The target is the leucine-responsive regulatory protein from Gammaproteobacteria: MQKRIEALETQGIITGYTVRVKPGVEHNRIRAWMCVAVEGTKAQSVLQQLRGEPAVFTLHTTNGKWDILLEIRTDSLESFDKILGRIRRIAGISNTETSIQLSTHKA

The starting design is a 94-residue minibinder: RRLLRDFADKAVKLMEKYAGNEDAYPDFMDEHQDIMDDFIAKIEKAAEEGDDDAEADLEIGYEINYFIGRNVRKYLAAPDGGKLFKAAVEAIMQ

Computed backbone of the complex, before any changes:
């Protein structure tokens, strides 16, 4: 939101006579959980490739229906879509389910 | 070992292409995925054909890929990022 003017380091942007841009916000405002099902023989390859994805903030193996749970954090829906595309290209993934985090009620 | 060296050289050249341009992050990531996919396909074929070094080389390739995932934005933001990235990759290689 504009009142929280974002994207910039305050000290680096503010000049003596100009309106400032507020930093301190920004970064990684789009957050999503992704559950991943993997073909049994591909789990290590998939995990190692996911470790190389910068937007994957946490990465866990899980039990149950899904094999992997990860959190995506990124700056925009455009970059989010590209991240999904890269992940979907990884050989060995049989299914994914992604849930964008809307409101946080406890952190 | 030639497959690993080829992979590492391609990753370094890609970073040299984009270093100093943080806006290139999406292009870098898409092109790097192509390089990684090609490497995995070739190293798996080498393993099937009896190359005893293939598994160890794949593990090193995974380490380079993990290093990229943690550091790509830093190197893209730096004008000399290609040089710094090359030094890091060579250290991971040996």
């Amino acid at each position: 939101m504009q009142k929280r003017i974002e994207a910039l380091e305050t000290q680096g942007i503010i000049t003596g006579y100009t309106v400032r841009v507020k930093p301190g916000v920004e970064h990684n405002r789009i957050r999503a959980w992704m559950c991943v099902a993997v073909e049994g023989t591909k789990a290590q390859s998939v995990l190692q490739q996911l470790r190389g994805e910068p937007a994957v903030f946490t990465l866990h193996t899980t039990n149950g229906k899904w094999d992997i749970l990860l959190e995506i954090r990124t700056d925009s829906l455009e970059s989010f879509d590209k991240i999904l595309g890269r992940i979907r290209r990884i050989a060995g993934i049989s299914n994914t389910e992604t849930s964008i985090q809307l409101s946080t009620h406890k952190a | 070992r030639r497959l690993l060296r080829d992979f590492a050289d391609k990753a370094v050249k890609l970073m040299e292409k984009y270093a100093g341009n943080e806006d290139a992050y999406p292009d870098f990531m898409d092109e790097h995925q192509d390089i990684m996919d090609d490497f995995i396909a070739k190293i798996e074929k080498a393993a099937e054909e009896g190359d005893d070094d293939a598994e160890a080389d794949l593990e090193i390739g995974y380490e380079i890929n993990y290093f990229i995932g943690r550091n790509v934005r830093k190197y893209l933001a730096a004008p000399d990022g290609g040089k710094l990235f090359k030094a890091a990759v060579e250290a991971i290689m040996q």

Binder helices 2 and 3 lie against two mostly helical stretches of the target. One offers Q48, Q49, R51 and the loop residue P54, and the other presents the positively charged R86 and R89. Every structure and binding effect here is computed, not measured. Mutations are always in the binder, and each variant is compared with the baseline, the best design so far.

## Variant 1: Y25W

Placed in the starting design, Y25W shifts predicted binding very favorably and gives a new baseline. Both rings rest on target P54, but binder D27 and D30 gain salt bridges to target K82, and the binder's P26 backbone hydrogen-bonds to target R86. The benefit may come from how this end of helix 2 settles.

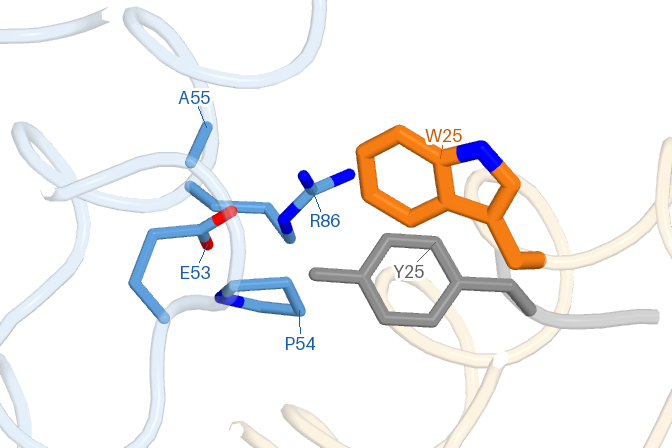
Y25W, with the old side chain gray, the new one orange, and target E53, P54, A55 and R86 blue. These views use one predicted model apiece and draw its polar contacts as dashes; the discussion ignores those that don't recur across predictions.

## Variant 2: M29W+D34Q

Introducing M29W+D34Q sharply lowers predicted affinity. Tryptophan keeps methionine's contacts with target P54 and R86 and adds G52 and E53, while Q34 drops the salt bridge to target R89. The pose moves and the three contacts gained with Y25W vanish. Crowding at 29 is plausible, but the two mutations are not separated.

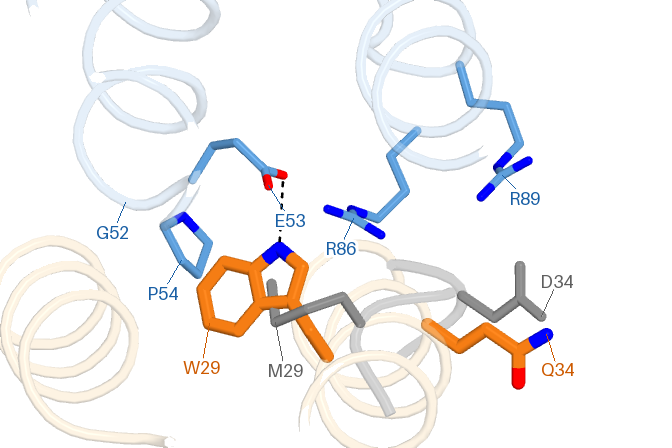
M29W+D34Q with target G52, E53, P54, R86 and R89.

## Variant 3: M29Q

With M29Q, the complex is predicted to form less readily. Glutamine still lies against target P54 and R86, but the binder shifts, gaining helix 3 contacts while its Q33 loses a hydrogen bond to the target's R86 backbone. A polar amide probably suits this spot less than nonpolar methionine.

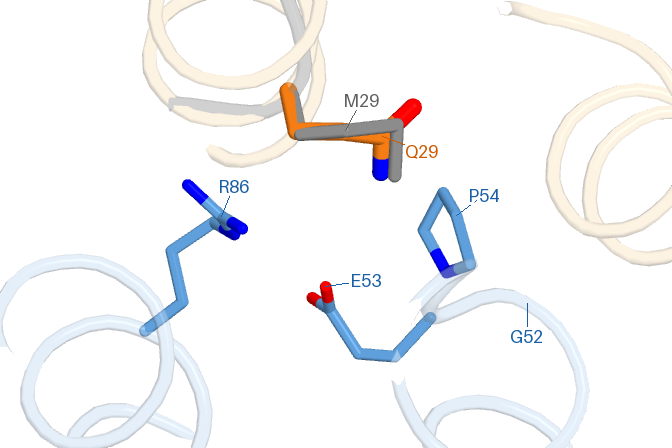
M29Q near target P54 and R86, with the old binder laid onto the new pose.

## Variant 4: D34S

D34S leaves predicted binding about where it was, and is not kept. The salt bridge to target R89 goes, and in the adjusted pose binder N65 hydrogen-bonds to the target's Q48 backbone. That bridge seems dispensable, or at least replaceable.

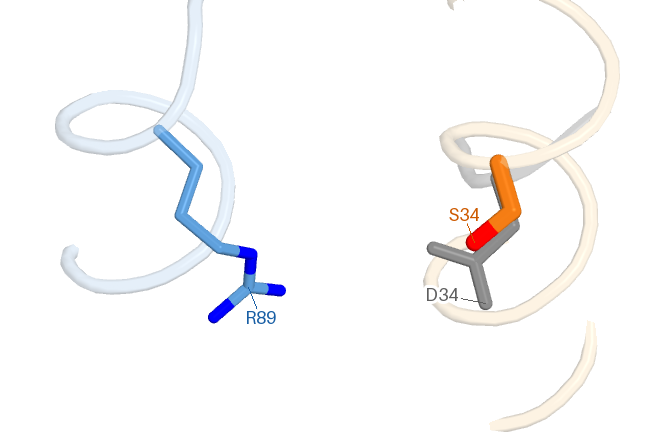
D34S beside target R89.

## Variant 5: Q33N+Y66D

Introducing Q33N+Y66D greatly reduces modelled affinity. Asparagine, one carbon shorter, loses the backbone hydrogen bond and only grazes target R86. D66 forms a salt bridge with target R51, where tyrosine simply packed, but bridges to target K82 and R89 disappear. Lost reach at 33 may be part of the cost.

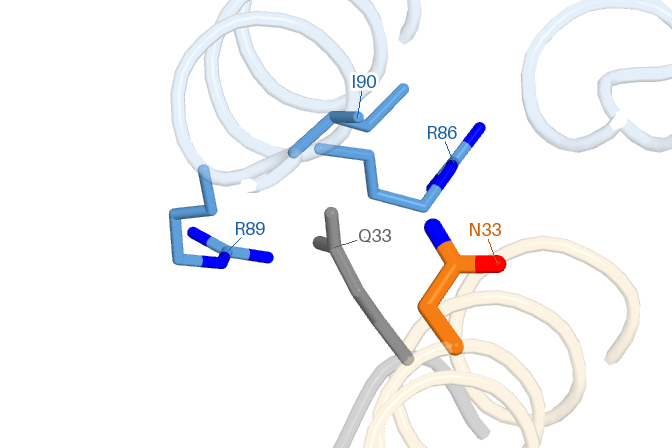
Q33N with target R86, R89 and I90.

## Variant 6: M29Y

With M29Y, the modelled complex forms far less readily. Tyrosine adds hydrogen bonds to the target backbone at G52 and E53, yet binder P26, D27 and D30 lose the same contacts as in variant 2. This suggests that a large ring here disrupts its neighbours' interactions.

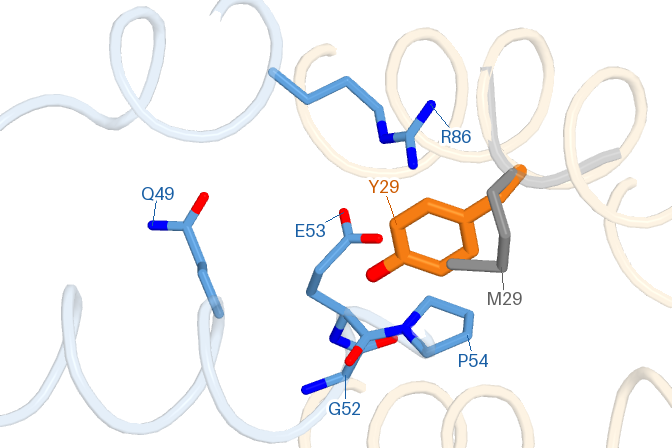
M29Y near target G52, E53, P54 and R86, with the old binder laid onto the new pose.

## Variant 7: Q33I+E44R

In the baseline, Q33I+E44R shifts computed binding very unfavorably. Isoleucine still touches target R86 and R89, but its side chain cannot hydrogen-bond to their backbone. R44 bonds to target S45, though it also puts positive charge where glutamate grazed target K42. The pose moves, and either mutation could contribute.

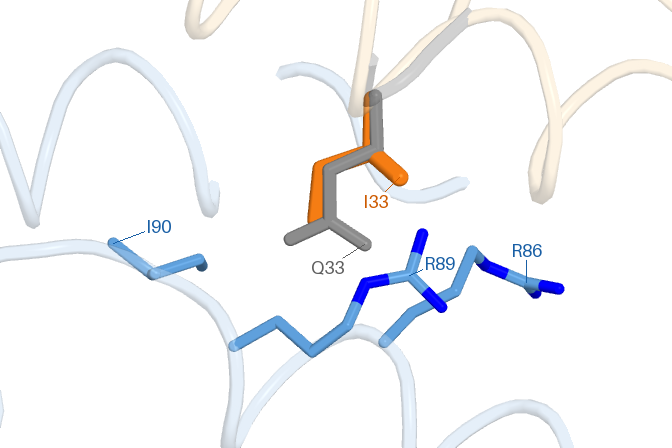
Q33I near target R86, R89 and I90, with the old binder laid onto the new pose.

## Variant 8: Q33I+N65H

Introducing Q33I+N65H lowers expected affinity. Histidine turns a glancing contact into packing against target Q49 and G52, with a hydrogen bond to the Q49 backbone. I33 again lacks the bond to target R86, a likely liability, although it is never tested alone.

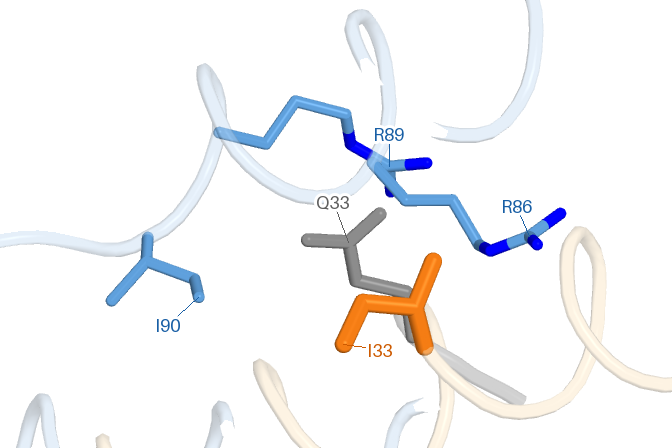
Q33I with target R86, R89 and I90.

## Variant 9: D37Q

With D37Q, the complex is predicted to form more readily, and this becomes the baseline. Aspartate's salt bridge to target R89 gives way to hydrogen bonds with the target backbone at R89 and A91, plus packing against Q49 and I90. Glutamine's extra length and donor amide probably allow this. The pose also shifts, bringing helix 3 against target M1, I5 and Q48.

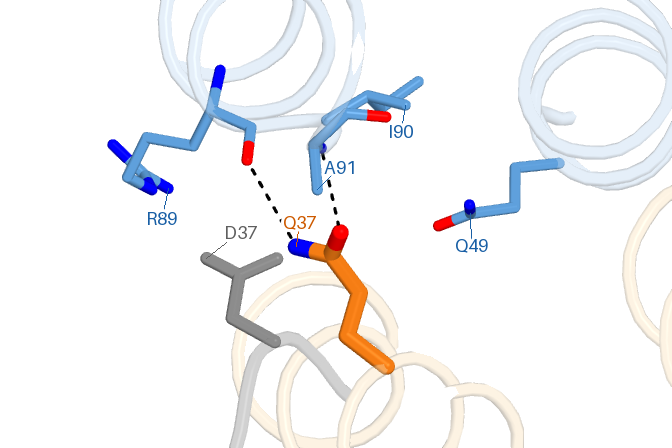
D37Q with target Q49, R89, I90 and A91.

## Variant 10: M29D

M29D moves predicted binding in a strongly unfavorable direction. Aspartate gains a salt bridge to target R86 but sits close to the negative target E53, and binder D30 loses its bridge to target K82. Repulsion and the loss of methionine's nonpolar surface likely outweigh the new pairing.

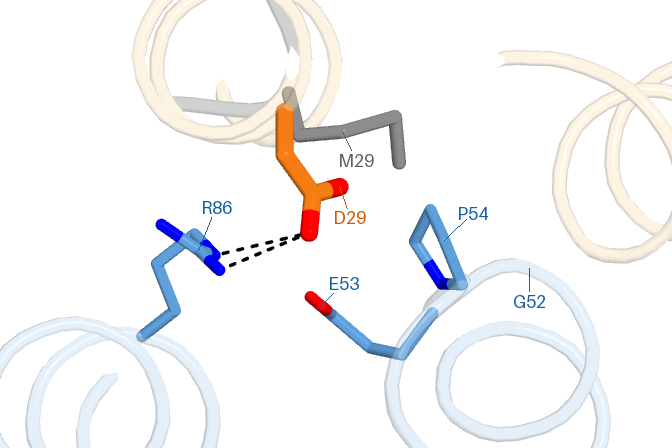
M29D with target G52, E53, P54 and R86.

## Variant 11: Q37W+F67L

Introducing Q37W+F67L weakens modelled affinity. Tryptophan lies against target I90 and A91 without glutamine's backbone hydrogen bonds, and leucine gives up phenylalanine's contact with target I5. Either loss could explain the decline.

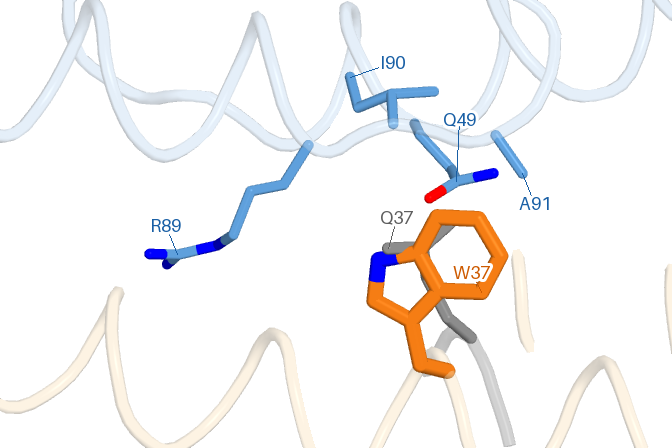
Q37W with target Q49, R89, I90 and A91.

## Variant 12: E63S

With E63S, the computed complex forms about as readily, so the baseline stays. Serine touches target M1 as glutamate does, suggesting that this helix 3 contact needs no charge.

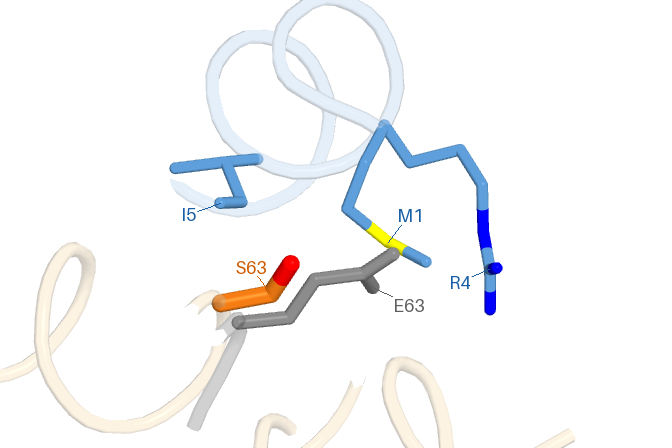
E63S with target M1, R4 and I5.

## Variant 13: N71H

N71H leaves predicted binding essentially unchanged and is not carried forward. Neither side chain holds a lasting contact with the target. Binder Q37 and Y66 slip off target Q49 and I5, respectively, at no apparent cost.

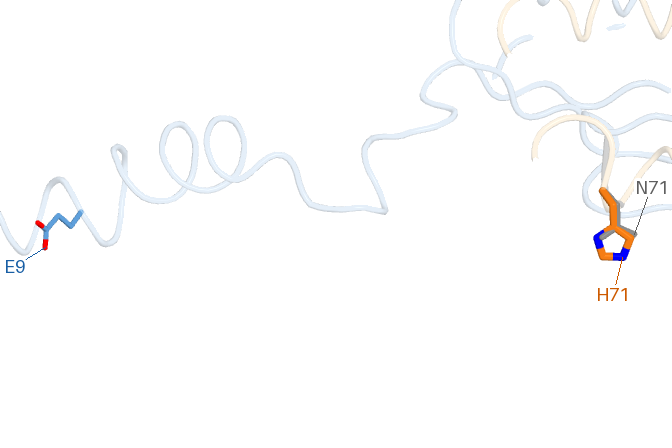
N71H with target E9.

## Variant 14: M29A+G69Q

Introducing M29A+G69Q cuts predicted affinity severely. The binder cannot be placed reliably, so contacts offer no explanation. Alanine may remove needed packing against target P54 and R86, while glutamine may crowd the spot where glycine skims target G52 and P54.

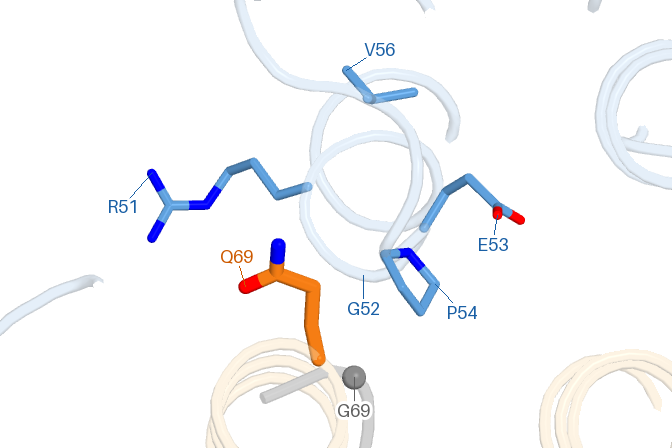
G69Q with target R51, G52, E53, P54 and V56.

## Variant 15: I40H

With I40H, the complex is expected to form less readily. Isoleucine sits against target Q49, whereas histidine only brushes it and S45. Binder Q37 also loses its packing against target Q49 and I90, so an aliphatic side chain at 40 seems to fit this patch better.

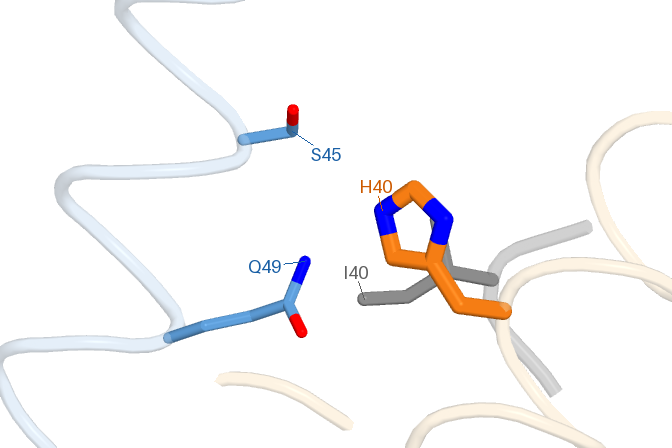
I40H with target S45 and Q49.

## Variant 16: W25V+P26E

W25V+P26E shifts modelled binding favorably, and both mutations join the baseline. Valine hardly reaches target P54, but E26 replaces proline's backbone hydrogen bond to target R86 with a salt bridge and packs against target S79 and K82. Binder D27 and D30 lose their K82 bridges. An acid suits this basic patch and may compensate, though neither mutation is isolated.

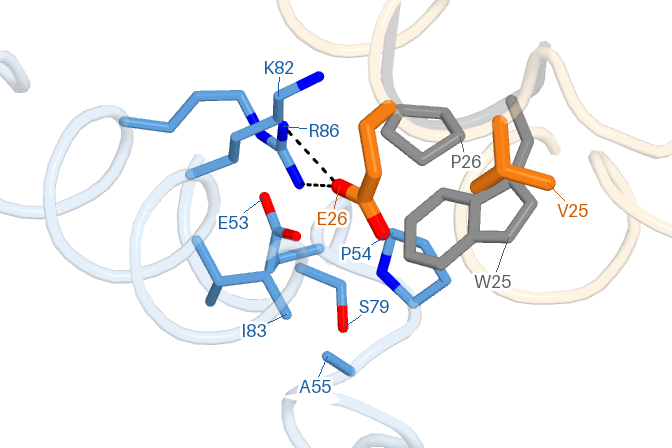
W25V+P26E with target P54, S79, K82 and R86.

## Variant 17: E63S+R70E

Introducing E63S+R70E keeps predicted affinity about level, and the baseline stands. Serine here loses touch with target M1, and position 70 makes no persistent contact with either charge. Both positions look peripheral.

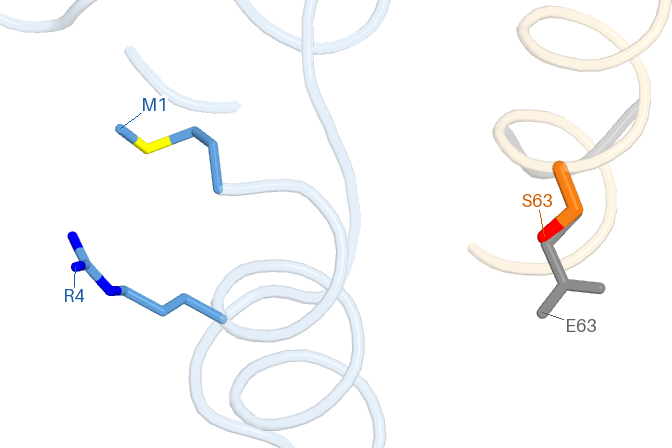
E63S with target M1 and R4.

## Variant 18: M29D+Y62S

With M29D+Y62S, the complex is predicted to form far less readily, and no reliable pose emerges. In the baseline, M29 rests against target E53, P54 and R86, and Y62 against target Q48. M29D alone is already very costly in variant 10, so the share of Y62S is unknown.

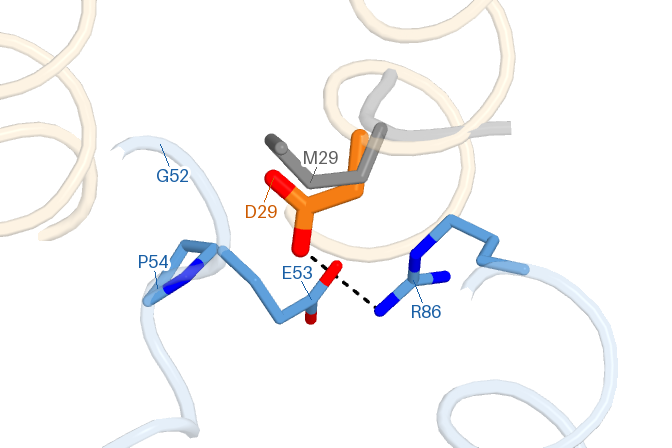
M29D with target G52, E53, P54 and R86.

## Variant 19: V25E+E26K

Placed in the baseline, V25E+E26K shifts computed binding unfavorably. Position 25 still only grazes target P54. Lysine at 26 keeps touching target K82 but loses the S79 contact and the R86 salt bridge. Reversing the charge beside these basic residues is the likelier cause, though V25E may contribute.

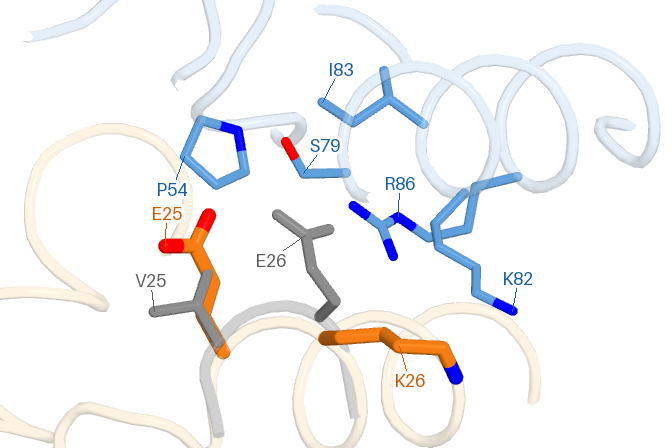
V25E+E26K with target P54, S79, K82 and R86.

## The best design and what the target wants

The best design overall is variant 16: RRLLRDFADKAVKLMEKYAGNEDAVEDFMDEHQDIMQDFIAKIEKAAEEGDDDAEADLEIGYEINYFIGRNVRKYLAAPDGGKLFKAAVEAIMQ

It differs from the start by Y25V+P26E+D37Q, with far better predicted binding and a confidently modelled interface.

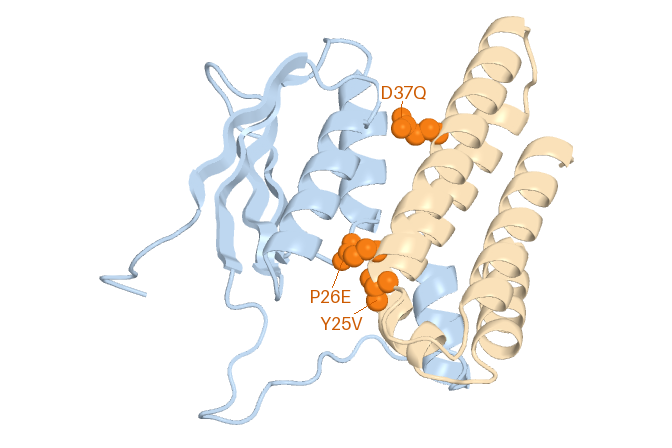
The whole final complex, with the target pale blue, the binder pale orange and side chains that differ from the start as orange spheres.

The predictions favor an interface carried by binder helix 2. At 29 they favor methionine, flexible and nonpolar, against target P54 and R86. Glutamines at 33 and 37 reach the target backbone at R86, R89 and A91, and isoleucine at 40 covers target Q49. An acid at 26, tested together with valine at 25, complements target K82 and R86. On helix 3, binder Y62, Y66 and F67 add packing, though their individual worth is unresolved. Binder positions 34, 63, 70 and 71 tolerate the substitutions tried.

The predictions disfavor aromatic, polar or acidic replacements at 29, histidine at 40, and variants that remove either glutamine's backbone hydrogen bonds or put a positive charge at 26. An added hydrogen bond or salt bridge is not enough in itself, since several variants gain one, lose contacts nearby and are predicted to bind worse.